Biochemist: A helical tyrosine stands out at this site, with two greasy binder side chains resting against it. It belongs to our target, a DUF72 domain-containing protein from Bacteroidota.

The target sequence is: MDGKKFIGCSGYYYSYWKNRFYPEGTPAKDWLSYYAKVFKTVELNGTFYRTPRITTLQKYVAQTLSNFKFSAKMNRYITHVLRLKNCKTEIDNYLQLLQDGLSDKLANVLFQLPASFKFSTENLENILENVPHQSGSVIEFRDISWWTEEVYEAFKKAQLTFCNVDFPGLASHIVHTSNLFYLRMHGSPELFKSSYSTRELKIYAKHIPQDKDAFIYFNNTVYEAGYQNAQELIEILKAD

The starting minibinder, 66 residues long, is: MTTITPEELNDLPDDEIFELFKREPDAVVAVLFGAPNLEVEEDKKTGKLTATLTNPNTGETATAEL

This is the structural model for those sequences.
Amino acid sequence: MDGKKFIGCSGYYYSYWKNRFYPEGTPAKDWLSYYAKVFKTVELNGTFYRTPRITTLQKYVAQTLSNFKFSAKMNRYITHVLRLKNCKTEIDNYLQLLQDGLSDKLANVLFQLPASFKFSTENLENILENVPHQSGSVIEFRDISWWTEEVYEAFKKAQLTFCNVDFPGLASHIVHTSNLFYLRMHGSPELFKSSYSTRELKIYAKHIPQDKDAFIYFNNTVYEAGYQNAQELIEILKAD
Amino acid sequence: MTTITPEELNDLPDDEIFELFKREPDAVVAVLFGAPNLEVEEDKKTGKLTATLTNPNTGETATAEL
């Protein structure tokens, strides 16, 4: 059988979605459980800003269906302050917390690096030495210097997932480095706002590998585009 | 007027996020939801959401309706 496809949004807790995505009369405490009836995955953002309480993570598990999967952004101290240097213990501790809290629903951890994190042999070595070598370790770069065959080959050998993006100034081609496909759709031309057309979504759908598990997250969530685009991509993939 | 995006929050120090919360509470809450220094409560009578953010550097709190 083909790999499983998980399509959802980056985050779910948007007050703008009240009485739009979330039906009138839906209490905010019920927003995640409602989201989970529509989507099978979410990319958690709060984990980037602060270390969550384990009880918060356990509530997320309790509010979602048995087949629901979480991806979690790695804490910004690790990616933006330490910049993946000499931080294997910090990474392992954070991963253990996420695993303890989310259990079998934790699918992936996203290490999103800043634009100032440019390719160098040292930066690549820091990734390879500190990030666990597994397909659920997903690395997102914001500098074009990382889109090279040298980097792709290093990621393939380490079984790290190179995160694919739609983001201004970055490469548009799809990269495959592991048994996992991961794609973040940030919106264009208005970053984080613009809707994708059906034609654009069909083009991306052709690049989703059939034989790999795939996680696709819409981050154009300022208004309604993100959840509308996620639902449309789900329907496009069903018709295929 | 411009709306702050989640990406712009990624690089801000805690003091700046705290001040931004006072101006753009919806954007900050969307990014930080689940963090222990942010509490969101819903008024059962009105359905209004009230967020309280604690600045971890100073202990100061700020409150906003969403």

Structural biologist: That tyrosine is Y49, and its partners are the binder's I17 and L32. All structures and outcomes here are model predictions, so experiments might show something different. Each round alters the best design so far, which we call the template.

Biochemist: Start with I4V. Would you estimate that it improves, impairs or maintains binding?

Structural biologist: It likely improves binding a great deal, and the variant becomes the template. Position 4 lies in the binder's opening loop, where neither isoleucine nor the smaller valine keeps a steady hold on the target. The contacts don't explain the gain.

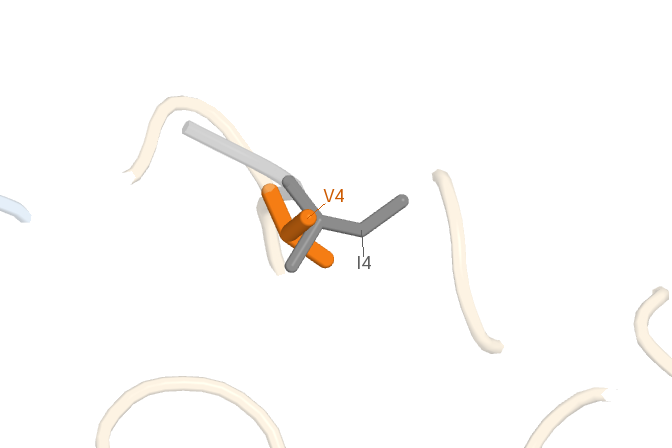
Close-up of I4V, with the old side chain gray and the new one orange; target residues, blue elsewhere, are too distant to draw. In every panel, a dashed line is a polar contact in that particular model; the text follows the consensus of the predictions, so the two can differ.

Biochemist: Up, down or flat: binding after L9I?

Structural biologist: Sharply down, by prediction. L9, in the binder's first helix, leans on target Y49 while its backbone hydrogen-bonds to target R76. With isoleucine, no reliable binding pose emerges. The two side chains are the same size, so moving the branch next to the backbone may spoil the fit or strain the helix.

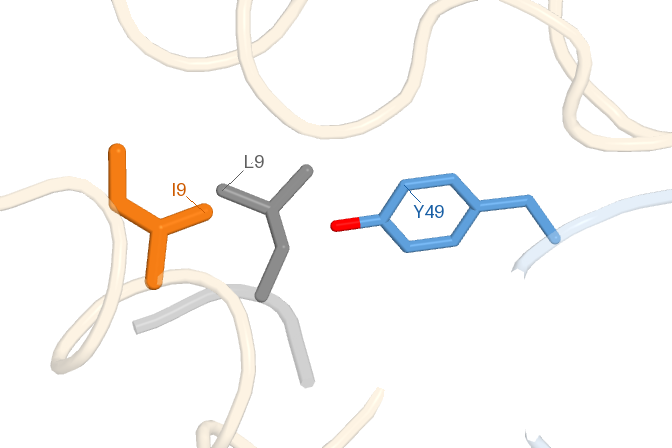
Close-up of L9I with target Y49.

Biochemist: Is the variant with I17V and F33G an upgrade or a downgrade?

Structural biologist: A large predicted downgrade. I17, in the binder's second helix, touches target Y49, and the loop residue F33 lies against target Y12 and Y13. The variant can't be placed with confidence. Both changes remove nonpolar surface that probably covers those rings, but I can't divide the blame.

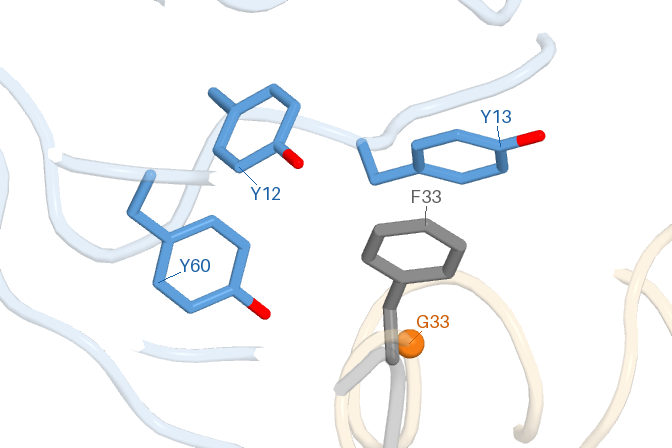
F33G laid onto the template's pose, with target Y12, Y13 and Y60.

Biochemist: If P6I were made, would binding suffer?

Structural biologist: Yes, it is expected to suffer badly. P6, in the first helix, makes a backbone hydrogen bond to target Y49 and nestles against target F192. Isoleucine only grazes the target's Y49 and N219. Proline's compact ring restricts the backbone, which may hold this end of the helix in position.

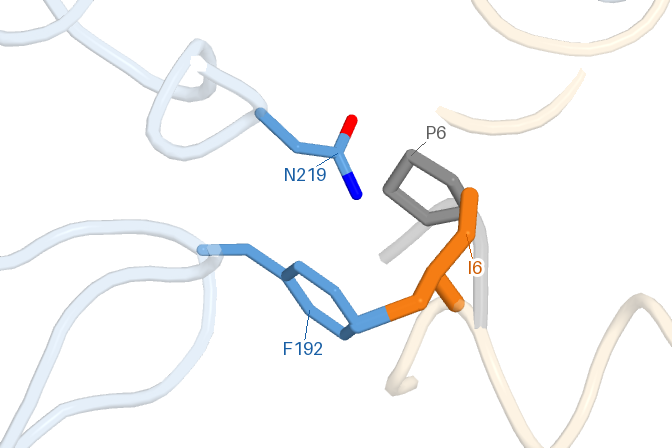
Close-up of P6I with target F192 and N219.

Biochemist: If I17N and L49H went into the binder, would the complex be more or less stable?

Structural biologist: Much less stable, as modelled. Binder I17 normally meets target Y49, while binder L49, on the second strand, meets target W31. With both replaced, there is no convincing pose. Polar groups are costly to bury without hydrogen-bond partners, which could be the trouble at either position.

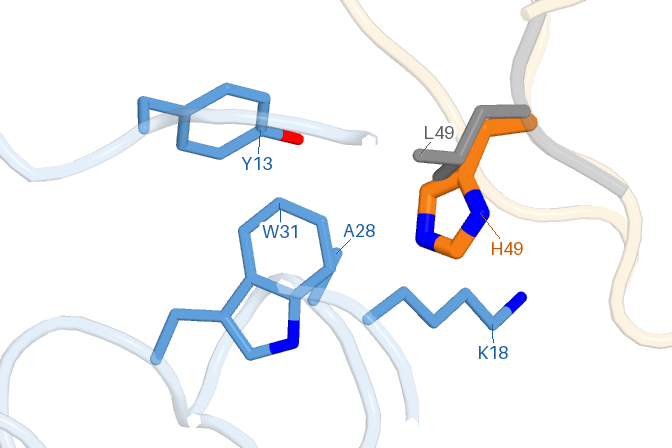
L49H laid onto the template's pose, with target Y13, K18, A28 and W31.

Biochemist: What is your estimate for D14W: improved, impaired or maintained binding?

Structural biologist: Likely impaired, and severely. D14, in the second helix, forms salt bridges with two target arginines, R50 and R76. The tryptophan variant has no dependable pose. A bulky neutral ring cannot replace those charge pairs, which plausibly accounts for the loss.

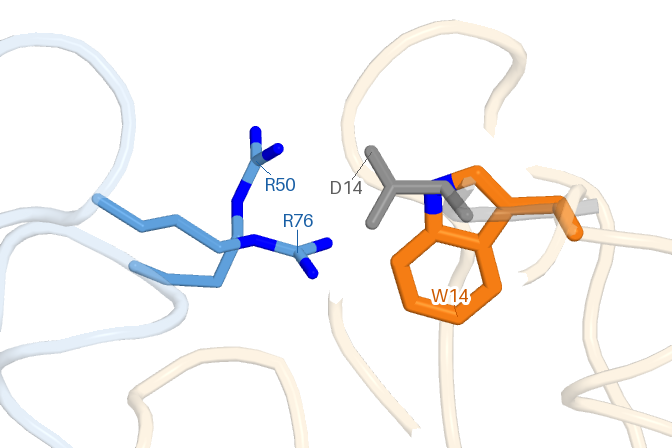
D14W laid onto the template's pose, with target R50 and R76.

Biochemist: Does binding go up, go down or stay flat after L12W?

Structural biologist: Predicted binding goes far down. This binder loop residue hydrogen-bonds to target R76 through its backbone, and tryptophan keeps that bond. Binder E39 even gains a salt bridge to target R53, so the contacts leave this drop unexplained.

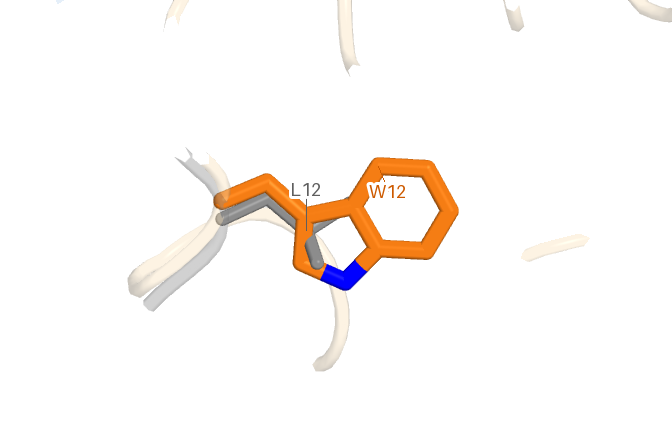
Close-up of L12W, with no target residue near enough to draw.

Biochemist: Take N10F with D26E. Upgrade or downgrade?

Structural biologist: A steep downgrade in computed binding. N10, in the first helix, sits against target F48, hydrogen-bonds to target Y49 and reaches target R76 through its backbone. D26, in the third helix, hydrogen-bonds to target S15. The variant's placement is uncertain. Phenylalanine lacks asparagine's polar amide, and glutamate may overreach the serine; either could matter.

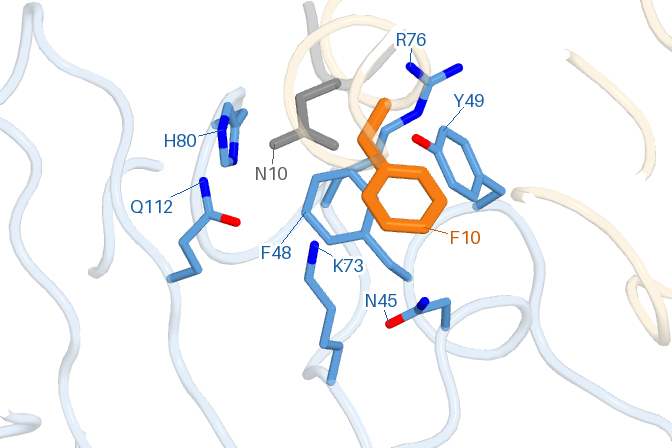
N10F laid onto the template's pose, with target residues including F48, Y49, R76 and Q112.

Biochemist: Would binding suffer with L49V alone?

Structural biologist: Yes, heavily, according to the prediction. The binder's leucine reaches target W31 from the second strand, whereas valine yields no trustworthy pose. Valine is still nonpolar and suits strands, so the position probably needs leucine's length and shape. That also fits the earlier histidine variant.

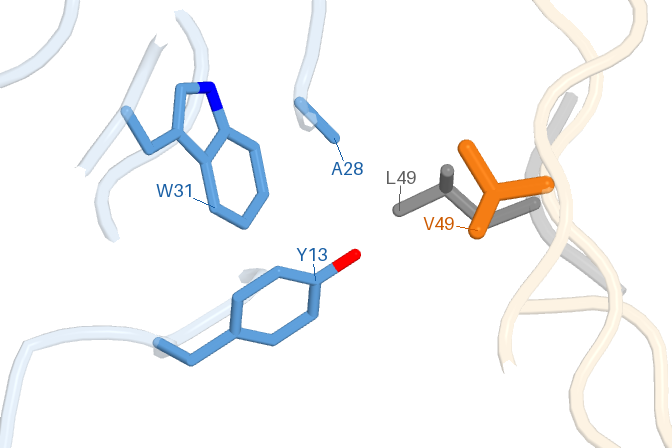
L49V laid onto the template's pose, with target Y13, A28 and W31.

Biochemist: With I17Y in the binder, is the complex more or less stable?

Structural biologist: It is predicted to be far less stable. Isoleucine supplies the second helix's contact with target Y49, and with tyrosine the binder has no well-defined placement. A flat ring may be a poor substitute for a branched aliphatic side chain here.

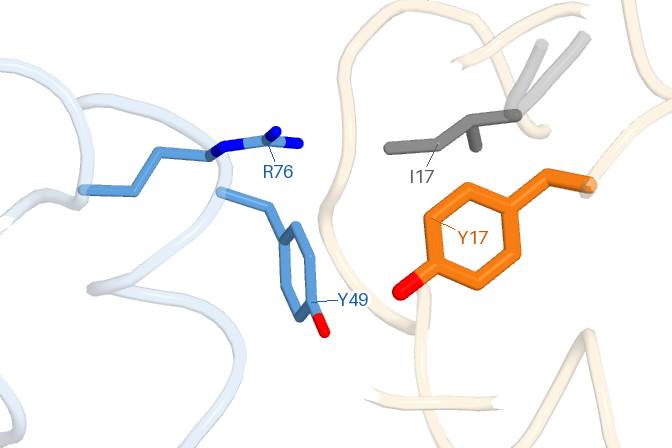
Close-up of I17Y with target Y49 and R76.

Biochemist: Do V29R and G34R together improve, impair or maintain binding?

Structural biologist: They likely impair it greatly. V29, in the third helix, rests on target Y13, and the loop residue G34 skims target P52, T56 and Y60. The double variant has no credible pose. Long, charged side chains may crowd these spots, and losing glycine may strain the loop, but neither change is tested alone.

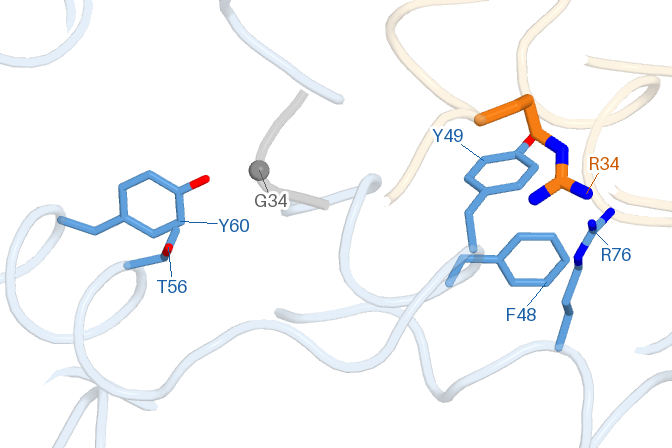
G34R laid onto the template's pose, with target F48, Y49, T56, Y60 and R76.

Biochemist: Up, down or flat for D11R with N37Q?

Structural biologist: A long way down in modelled binding. Both are binder loop residues with only glancing contacts, D11 with target R76 and H80, and N37 with target R50. Afterwards the pose is unresolved. Reversing a negative charge near R76 could cause repulsion, though the glutamine may contribute too. The template still carries only I4V.

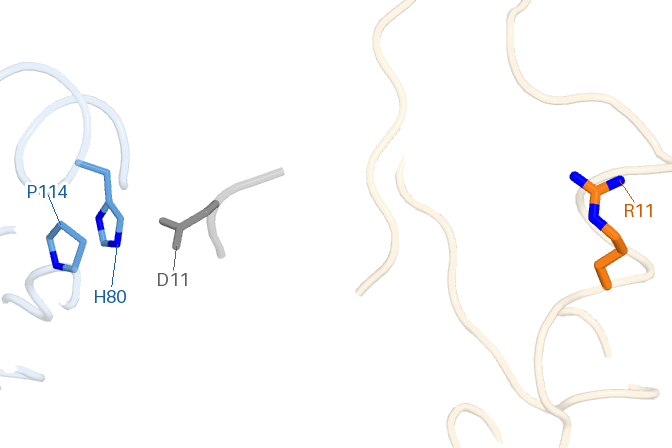
D11R laid onto the template's pose, with target H80 and P114.

Biochemist: Is T5A with N37D an upgrade or a downgrade?

Structural biologist: A predicted upgrade, and both changes enter the template. In the opening loop, alanine keeps threonine's contact with target F192. Where binder N37 merely brushes target R50, aspartate settles against it and forms a salt bridge, although binder P56 loses touch with that arginine.

Meanwhile, binder E7 gains salt bridges to target K73 and R184 and a hydrogen bond to target N219. Better charge pairing in both regions is a plausible reason, but neither change can take the credit alone.

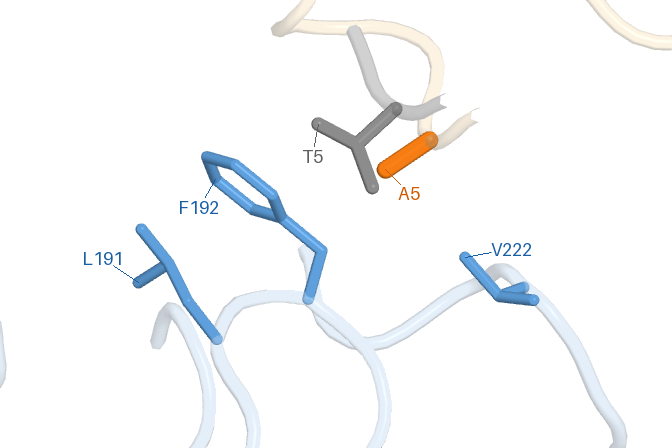
Close-up of T5A with target L191, F192 and V222.

Biochemist: If V31A were made, would binding suffer?

Structural biologist: No, it is expected to improve, so V31A joins the template. In the third helix, both valine and alanine touch target Y49 and share a backbone-to-backbone hydrogen bond with target G46. Binder V40 picks up a contact with target Y13, while binder L32 and L49 let go of target R50 and A28, respectively. Alanine is smaller and favors helices, so it may let this segment seat more comfortably.

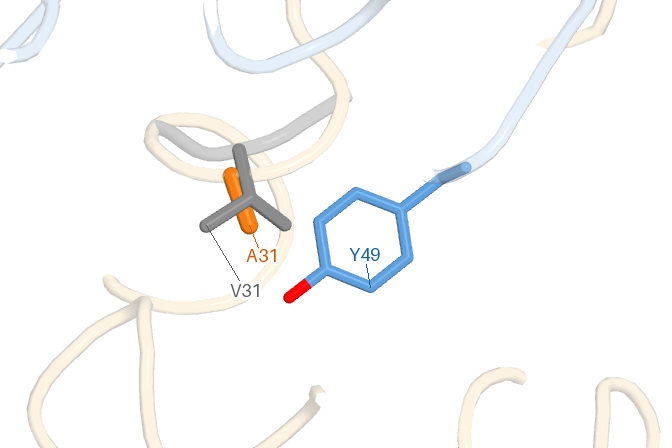
Close-up of V31A with target Y49.

Biochemist: Would A30M make the complex more or less stable?

Structural biologist: Less stable in the prediction, so A30 stays. Methionine keeps this third-helix position against target Y14, but other binder contacts disappear: N10's hydrogen bond to target Q112, I17's packing with target Y49, and A31's backbone bond to target G46. The longer side chain may wedge the helix away from the surface.

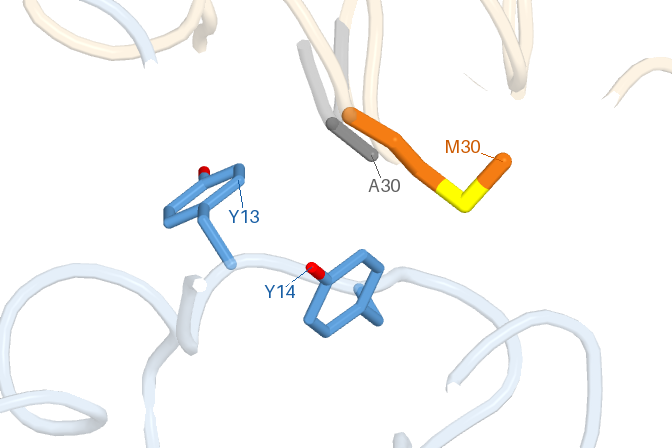
Close-up of A30M with target Y13 and Y14.

Biochemist: Estimate D11W with I17W: does the pair improve, impair or maintain binding?

Structural biologist: It likely impairs binding, and the template stands. In the binder's loop, W11 lies against target H80 and P114, where aspartate makes only light contact with R76 and H80. Binder W17 still meets target Y49, so a large ring can be accommodated there, at least in this background.

Elsewhere, binder P6 and L32 gain packing with target F192 and R50, respectively. But binder T3 leaves target V222, and P6 and E7 lose their hydrogen bonds to target Y49 and N219. The added bulk may shift the first helix, though I can't say which tryptophan is responsible.

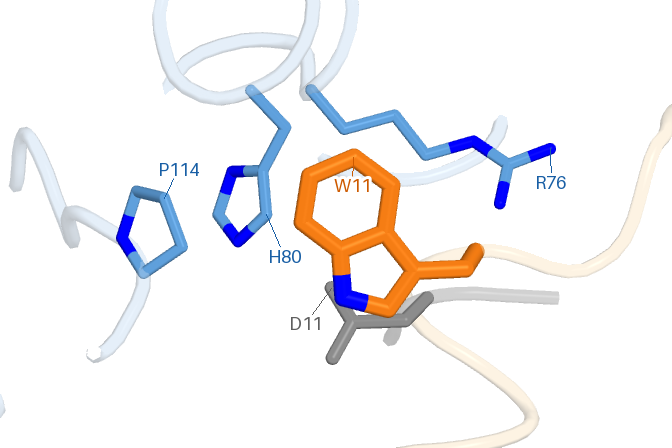
Close-up of D11W with target R76, H80 and P114.

Biochemist: Which design comes out best overall?

Structural biologist: The one carrying I4V, T5A, V31A and N37D. Its predicted binding is far better than the starting design's, and its interface is modelled with confidence.

Its sequence is: MTTVAPEELNDLPDDEIFELFKREPDAVVAALFGAPDLEVEEDKKTGKLTATLTNPNTGETATAEL

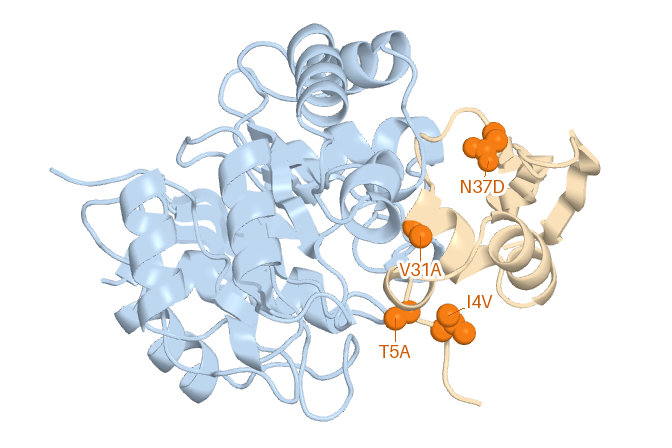
The whole final complex, with the target pale blue, the binder pale orange and the side chains that differ from the start as orange spheres.

Biochemist: So what does this target want from a binder?

Structural biologist: The predictions favor closely fitted nonpolar side chains on its aromatic residues. Binder L9, I17, A31 and L32 surround target Y49. Binder V29, A30, F33 and V40 cover the target's Y12 to Y14, and binder L49 reaches target W31. Valine is preferred at binder position 4, for no evident reason.

They also favor acids facing its basic residues: binder E7 with target K73, R142 and R184, D14 with target R50 and R76, and D37 with target R50. Binder P6, N10 and D26 add hydrogen bonds, and alanines at 30 and 31 suit the stretch whose backbone meets target G46.

They disfavor extra bulk at binder positions 12 and 30, reshaping the side chains at 6, 9, 17 and 49, and giving up the acid at 14. Added arginines fare poorly too, though only paired changes support that warning. Even a swap as mild as leucine to isoleucine or valine can carry a large predicted cost.